A tyrosine near the end of a helix marks one edge of the binding site on this ABC transporter related protein from Ferrimonas balearica. Around it lie leucines, phenylalanines, an arginine and a proline-bearing loop, with further loops and strands beyond. The binder is a 65-residue miniprotein of three helices.

Target sequence: MIKVENLLYSIGSNTIIKNLSLEFGHGDTLVTGPNGCGKTTLLMIICGLINPTRGSVTVDKAFQSGTQTFSLSTEAITPPQNFTASQLLSLFNRYNHVDAERQCELIDKTEMCQFLNFNIGELSTGSKKKLSLITAISKRSKILLLDEPFNGLDNESLLVFESTLSDDTRGKIIVDHNNKLKINNTFHLG

Starting binder: MEEEEEKEAAKKVEKLRKKLRKDIKKFGFSPEEIEKSVFKLIFYFFFGDGDPAVRRFLARLFRRL

Folding the sequences together gives this model.
Amino acid sequence: MIKVENLLYSIGSNTIIKNLSLEFGHGDTLVTGPNGCGKTTLLMIICGLINPTRGSVTVDKAFQSGTQTFSLSTEAITPPQNFTASQLLSLFNRYNHVDAERQCELIDKTEMCQFLNFNIGELSTGSKKKLSLITAISKRSKILLLDEPFNGLDNESLLVFESTLSDDTRGKIIVDHNNKLKINNTFHLG
Amino acid sequence: MEEEEEKEAAKKVEKLRKKLRKDIKKFGFSPEEIEKSVFKLIFYFFFGDGDPAVRRFLARLFRRL
Repeated sequence: MIKVENLLYSIGSNTIIKNLSLEFGHGDTLVTGPNGCGKTTLLMIICGLINPTRGSVTVDKAFQSGTQTFSLSTEAITPPQNFTASQLLSLFNRYNHVDAERQCELIDKTEMCQFLNFNIGELSTGSKKKLSLITAISKRSKILLLDEPFNGLDNESLLVFESTLSDDTRGKIIVDHNNKLKINNTFHLG
Repeated sequence: MEEEEEKEAAKKVEKLRKKLRKDIKKFGFSPEEIEKSVFKLIFYFFFGDGDPAVRRFLARLFRRL
């Protein structure tokens, strides 16, 4: 699915990722490691939001043809805080190809409907996480990149997203610093 | 050729900025809030996913910190 070769990423003299090579297969992969070891930066390089200093990321052609390739859920990229959740969803759906039925179902099952008229800045950390996951999962992408997807969720929402992601046949790269997830293919970064 | 590709990517990004600005105005934000929001939304939405030239252009812009 994705091949990472001799990846280096530095900001000035500070090296964040040093000589990393790995391959992500068709199924799901868990990336673990201590905080600050470059897990979030790796996801952003994979989806092309950051260019590596050296090395390459290669995505199989089957995942590049004629569609949006990636979904990303991360706290490192935040929407404007003065927007309502409803305004953000409206814009997201206008600028992306989304499964509207799936999006509505996730909003209902995670009890986010009552917060749609709230400003994003007024949402709890858990509600912000739900909104991020709902947009990422409902986007008609080929590959899911999920940065700490279960951290800060209430138990009910955790069960909804676990079930939803378990049934999702797309390849997933999931980053978790606590190694709390049970995924067969695991890579430790650090 | 890379210069021509970058010019085309810049044009696509500018068209996106104009469209986003127009859509956001409907929400009643101040001009300052609109400009800050357009920048954040470009990266939040992954504009140009599926267009490598636009992705490379945005990645260079993001690198400016």

All structures and binding changes described here are computed predictions, unconfirmed by measurement. Each variant alters the binder and is compared with the incumbent, the best design up to that point.

The first variant combines p.Phe27Ser and p.Phe62Leu. In helix 1, Phe27 rests against target Phe83, Gln87 and Leu91, while in helix 3, Phe62 covers target Met44 and Ile50. The predicted affinity comes out behind the incumbent's. Ser27 only grazes target Gln87, and Leu62 scarcely reaches target Met44 and Leu49. Both smaller side chains probably leave nonpolar surface uncovered, so the starting design stays.

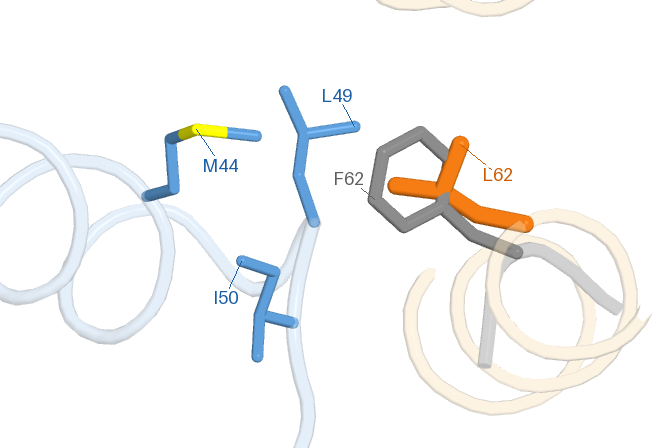
The p.Phe62Leu change beside target Met44, Leu49 and Ile50, with the old side chain gray, the new one orange and target residues blue. In every panel, a dashed line is a polar contact in that particular model; the discussion ignores those that don't recur across predictions.

Next come p.Leu16Gln and p.Asp23Leu, both in helix 1. Leu16 touches target Tyr95, and Asp23 hydrogen-bonds to that tyrosine and forms a salt bridge with target Arg94. With these changes in place, predicted binding falls steeply. No reliable pose emerges. Leucine cannot reproduce the carboxylate's bonds and glutamine is a more polar neighbor for the ring, so either change could be responsible.

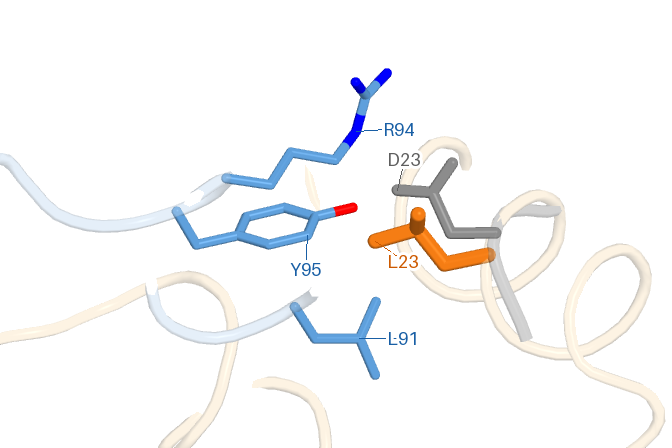
The p.Asp23Leu change, overlaid on the incumbent's pose, with target Leu91, Arg94 and Tyr95.

In helix 2, p.Leu41Met accompanies p.Phe45Ser. Leu41 contacts target Pro80 and Phe83, and Phe45 sits among target Leu88, Leu91, Phe92 and Tyr95. This variant will presumably bind far more weakly than the incumbent. The binder shifts, bringing Met41 against target Pro79 and Leu88 and the backbone of Ser45 into a hydrogen bond with target Lys139. Serine seems a poor filler for so hydrophobic a hollow, though the methionine may contribute.

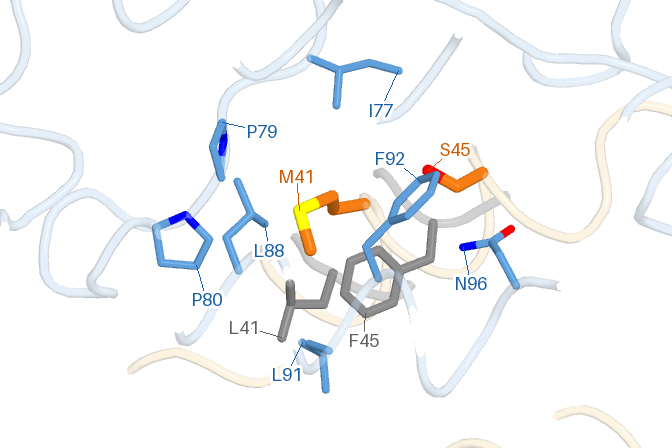
The p.Phe45Ser and p.Leu41Met changes with target Ile77, Pro79, Pro80, Leu88, Leu91, Phe92 and Asn96.

Another variant replaces the same phenylalanine through p.Phe45Asp and adds p.Ile24Val, shortening a helix 1 residue that leans on target Phe83. Computationally, it binds unfavorably compared with the incumbent. The pose moves again, and Val24 hardly meets Phe83. Asp45 forms a salt bridge with target Lys139 and hydrogen bonds to the backbone of target Thr69 and Phe70, which apparently do not repay the lost hydrophobic packing.

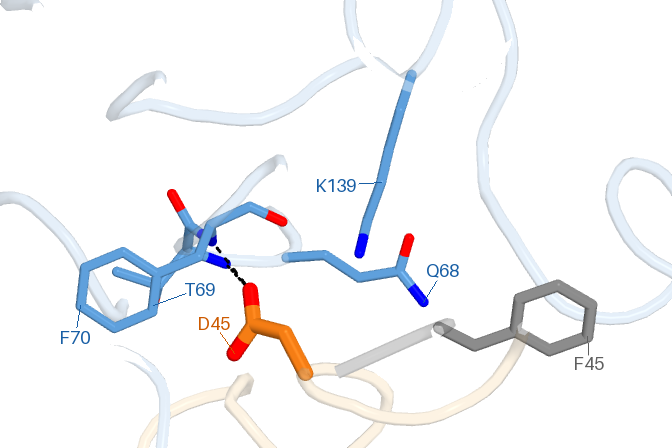
The p.Phe45Asp change with target Gln68, Thr69, Phe70 and Lys139, the old binder overlaid on the new pose.

The following pair is p.Tyr44Val and p.Asp49Ser. Tyr44, in helix 2, spans target Ile77, Thr78, Pro79 and Leu88, whereas the binder's loop residue Asp49 has no steady partner. Next to the incumbent, the variant is predicted to bind worse. Val44 retains only target Pro79, and Ser49 brushes target Gly66 and Thr67. Valine is probably too short to reach across this surface.

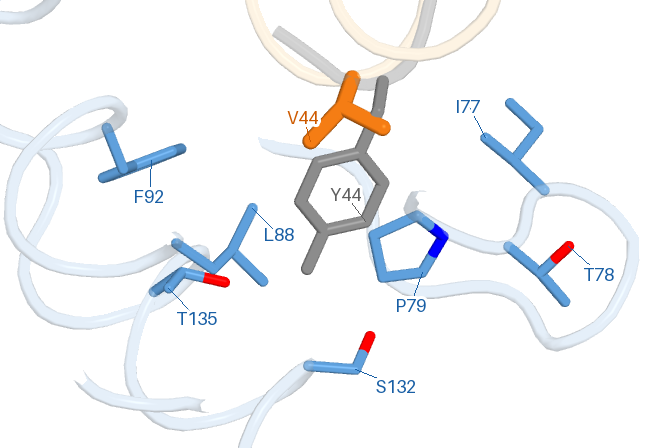
The p.Tyr44Val change with target Ile77, Thr78, Pro79, Leu88, Phe92, Ser132 and Thr135.

That tyrosine changes again in p.Tyr44Gln, joined by p.Phe29Trp, which enlarges a loop residue lying against target Asn82 and Phe83. The modelled affinity comes out far behind the incumbent's. The binder cannot be placed with confidence. A polar amide may suit the largely nonpolar surroundings of position 44 badly, or tryptophan may crowd the loop.

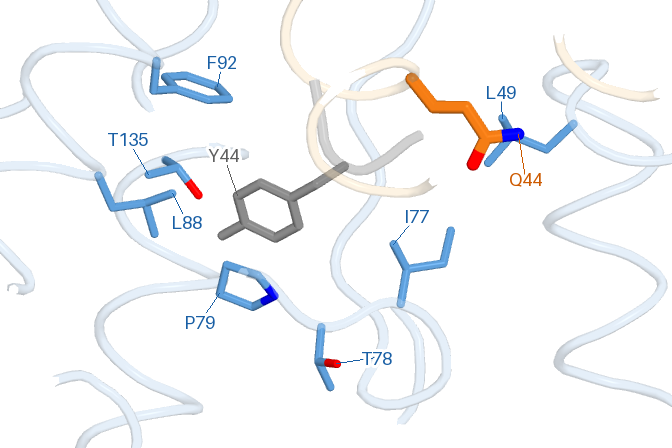
The p.Tyr44Gln change, overlaid on the incumbent's pose, with target Leu49, Ile77, Thr78, Pro79, Leu88, Phe92 and Thr135.

Now p.Leu20Trp is paired with p.Phe62Asp. Leu20, in helix 1, meets target Tyr95 through packing and a backbone hydrogen bond, and Phe62 covers target Met44 and Ile50. With both in place, computed binding falls sharply. The pose is again uncertain. Aspartate would bring charge to a greasy patch, and tryptophan may be too bulky beside the tyrosine.

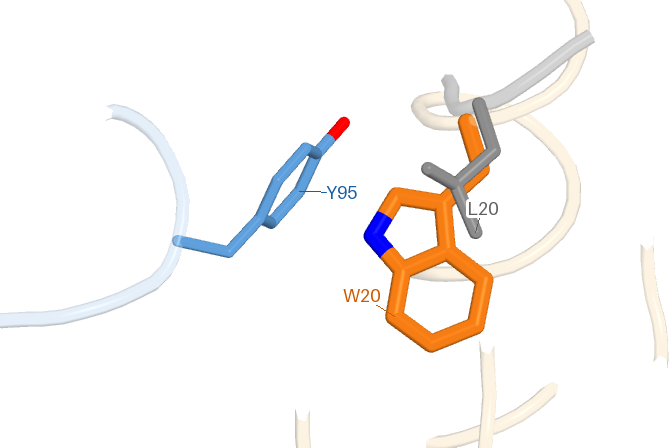
The p.Leu20Trp change beside target Tyr95.

The changes p.Leu16Phe and p.Phe29Leu exchange residue types between a neighbor of target Tyr95 and a neighbor of target Asn82 and Phe83. The variant will presumably bind on par with the incumbent. Phe16 still touches Tyr95, and Leu29 keeps Phe83 while losing Asn82. Both positions appear to accept either hydrophobic shape, but a tie leaves the incumbent in place.

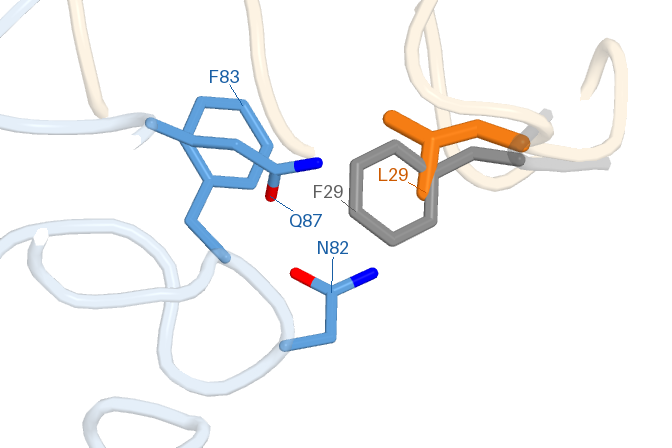
The p.Phe29Leu change with target Asn82, Phe83 and Gln87.

Adjacent helix 1 residues change in p.Lys19Glu and p.Leu20Glu. Both originally contact target Tyr95, and Lys19 also lies near the like charge of target Arg94. Computationally, the variant binds very unfavorably compared with the incumbent. It yields no trustworthy pose. Although glutamate at 19 might complement the arginine, partly burying a charge at 20 could cost much more.

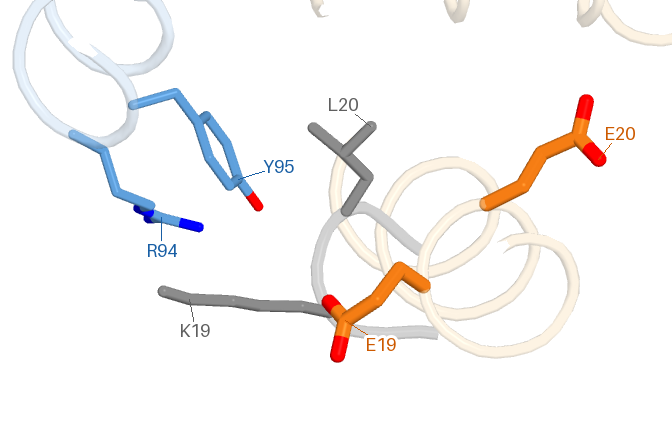
The p.Lys19Glu and p.Leu20Glu changes with target Arg94 and Tyr95.

In the next variant, p.Leu20Phe alters that same partner of target Tyr95, and p.Arg56His alters a helix 3 residue that skims target Asn51. It is expected to bind about as well as the incumbent and is not kept. Phe20 stays against Tyr95 without the backbone hydrogen bond, while His56 hydrogen-bonds to Asn51. Position 20 seems to tolerate a nonpolar ring of moderate size.

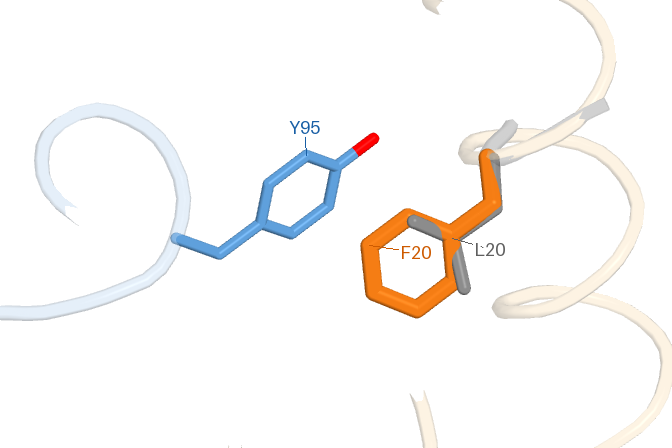
The p.Leu20Phe change beside target Tyr95.

With p.Lys19Ser and p.Phe29Met, the residues replaced are the lysine near target Arg94 and Tyr95 and the ring against target Asn82 and Phe83. The predicted affinity comes out about even, so the incumbent stands. Ser19 adds a hydrogen bond to Tyr95, and Met29 holds on to Phe83 alone. Removing the like charge brings no evident gain in this combination.

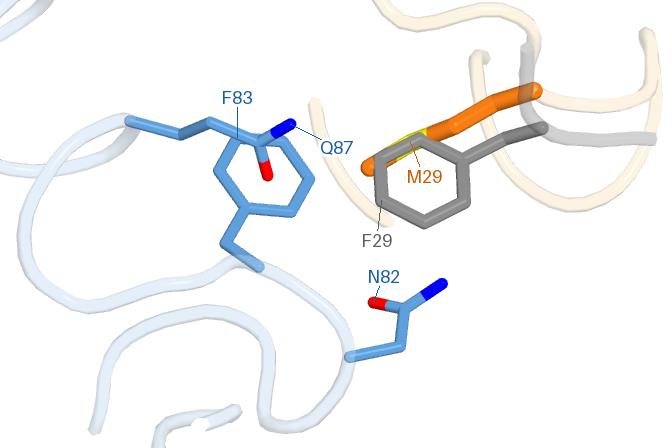
The p.Phe29Met change with target Asn82, Phe83 and Gln87.

The lysine beside target Arg94 and Tyr95 is next replaced through p.Lys19Met, together with p.Gly48Asp at a binder loop position lacking steady contacts. With these in place, predicted binding rises, and the variant becomes the incumbent. Met19 preserves the Tyr95 contacts without a positive charge. Asp48 hydrogen-bonds to target Thr69 and touches target Phe70, and binder Phe47 settles against target Cys47 and Leu72. Relieved repulsion and a better seated loop may both help.

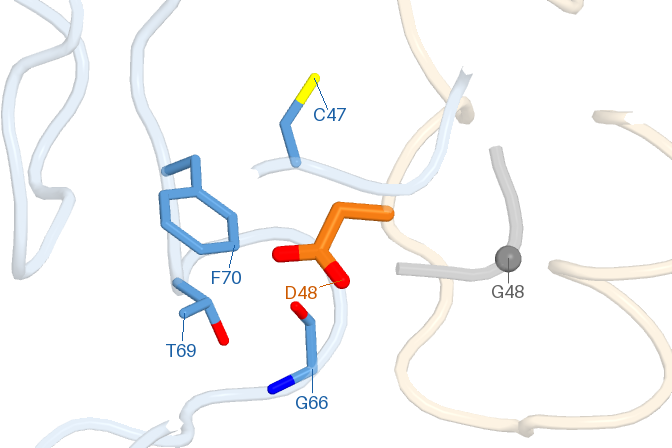
The p.Gly48Asp change with target Cys47, Gly66, Thr69 and Phe70, the old binder overlaid on the new pose.

On this new background come p.Leu20Asn and p.Phe47Val. Leu20 adjoins target Tyr95, and the loop's Phe47 now nestles among target Cys47, Leu49, Phe70 and Leu72. The variant will presumably bind much more weakly than the incumbent. No dependable pose is found. Asparagine makes a hydrophobic contact polar, and valine probably underfills the pocket, but their effects cannot be separated.

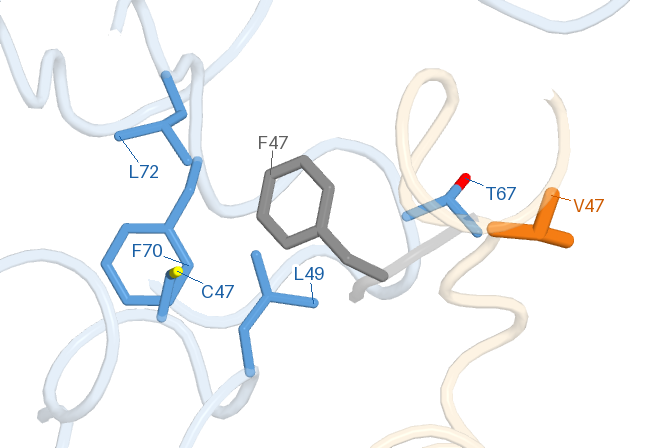
The p.Phe47Val change, overlaid on the incumbent's pose, with target Cys47, Leu49, Thr67, Phe70 and Leu72.

The pair p.Glu6Phe and p.Gly50Pro affects a helix 1 residue with no steady contact and a loop glycine that just reaches target Gly66 and Thr67. Computationally, the variant binds favorably compared with the incumbent and replaces it. Neither new residue steadily touches the target, so their contacts do not explain the gain. Binder Asp48 does acquire a salt bridge with target Lys139, perhaps because proline restrains the loop.

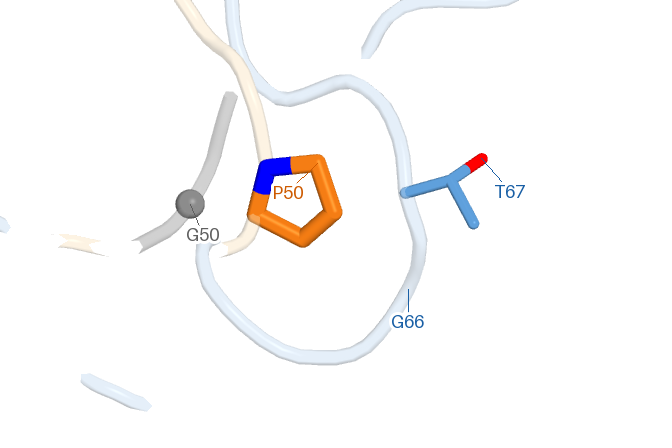
The p.Gly50Pro change with target Gly66 and Thr67.

Two aromatic residues change in p.Tyr44Met and p.Phe62Trp. In the incumbent, Tyr44 contacts target Ile77, Thr78, Pro79, Leu88 and Phe92 and hydrogen-bonds to target Thr135, while Phe62 touches target Met44, Leu49 and Ile50. The variant is predicted to bind better, and both changes carry forward. Binder Met44 keeps Ile77, Pro79 and Leu88, and Trp62 lies against target Met44, Leu49 and Ile77. Methionine offers length that valine lacks, without glutamine's polarity, and the broader ring may complement it around Ile77. Neither can be credited alone.

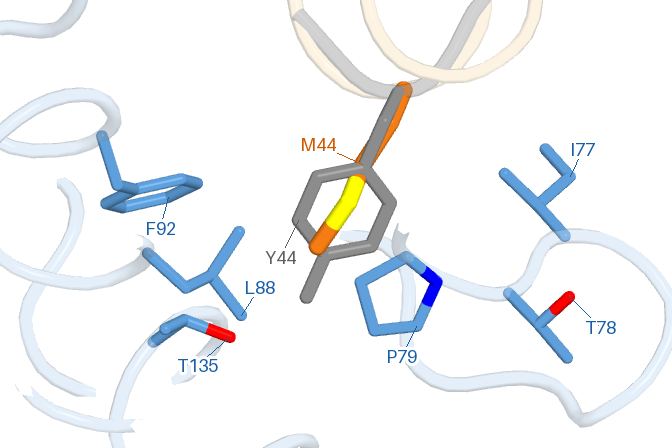
The p.Tyr44Met change with target Ile77, Thr78, Pro79, Leu88, Phe92 and Thr135.

Next, p.Glu33Gln neutralizes a helix 2 residue that grazes target Asn82, and p.Phe47Tyr adds a hydroxyl to the ring among target Cys47, Leu49, Phe70 and Leu72. The computed affinity comes out about even, and the incumbent remains. Gln33 stays marginal, while Tyr47 hydrogen-bonds to the backbone of target Phe70 and Leu72. Those bonds may merely repay the cost of taking the hydroxyl out of water.

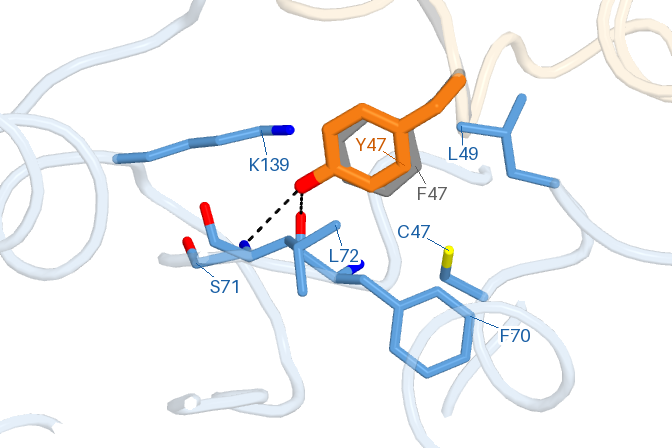
The p.Phe47Tyr change with target Cys47, Leu49, Phe70, Ser71, Leu72 and Lys139.

The same p.Phe47Tyr is combined with p.Ser37Gly, which removes a helix 2 side chain touching target Pro80 and Phe83. With this pair, predicted binding stays roughly level, and neither is adopted. Tyr47 repeats its hydrogen bonds, Gly37 makes only faint contact, and binder Phe27 and Leu41 lose touch with Phe83. The contacts do not reveal why these losses cost so little.

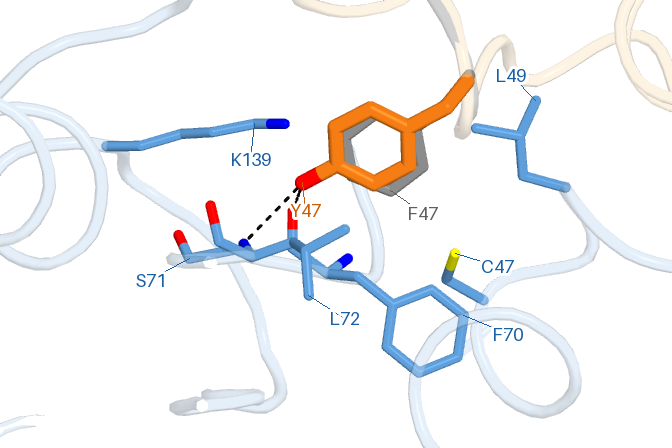
The p.Phe47Tyr change, here accompanying p.Ser37Gly, with target Cys47, Leu49, Phe70, Ser71, Leu72 and Lys139.

Then p.Phe47Tyr joins p.Leu58Val, at a helix 3 position on the fringe of target Leu49. This variant will presumably bind on par with the incumbent, which is retained. Val58 remains peripheral, and Tyr47 adds a hydrogen bond to target Lys139 while losing contact with Leu49. Repeated ties suggest that the pocket accepts either ring.

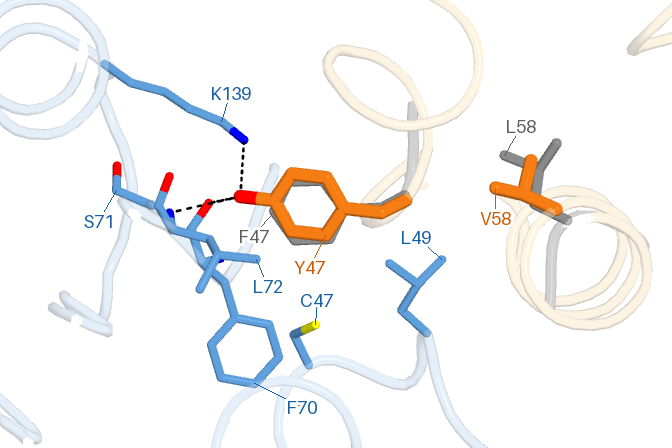
The p.Phe47Tyr and p.Leu58Val changes with target Cys47, Leu49, Phe70, Ser71, Leu72 and Lys139.

The best design overall carries p.Glu6Phe, p.Lys19Met, p.Tyr44Met, p.Gly48Asp, p.Gly50Pro and p.Phe62Trp. It is predicted to bind far better than the start, with a confidently modelled interface.

Final binder: MEEEEFKEAAKKVEKLRKMLRKDIKKFGFSPEEIEKSVFKLIFMFFFDDPDPAVRRFLARLWRRL

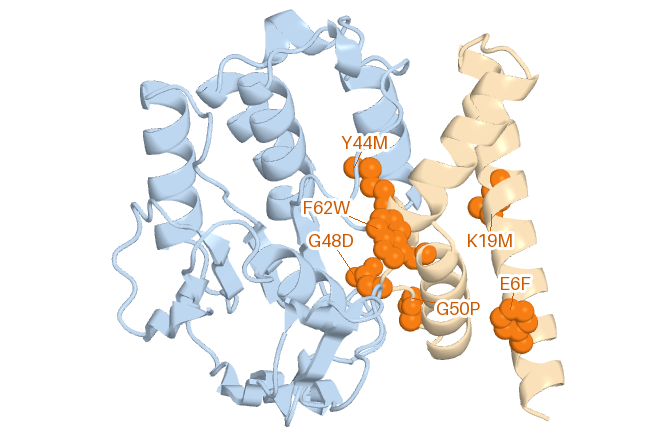
The final complex, with the target pale blue, the binder pale orange and side chains that differ from the start as orange spheres.

For this target, the predictions favor broad hydrophobic coverage with acidic residues at the edges, though the paired changes make each assignment an inference. At the center, binder Phe45 fills the hollow lined by target Leu88, Leu91, Phe92 and Tyr95, and binder Ile24, Phe27 and Leu41 gather around target Phe83. Position 20 suits leucine or phenylalanine, and position 29 accepts phenylalanine, leucine or methionine. A long nonpolar side chain at 44, a large aromatic at 62 and phenylalanine or tyrosine at 47 cover the remaining patches. Binder Asp23 and Asp48 answer target Arg94 and Lys139, with an uncharged residue at 19 and proline at 50 as plausible supports.

The predictions disfavor small replacements at binder positions 27, 44, 45 and 47, polar or charged ones at 20, 45 and 62, an amide at 44, and loss of the carboxylate at 23. Tryptophan at 20 or 29 is also suspect. In these models, new hydrogen bonds are no substitute for keeping the hydrophobic center filled.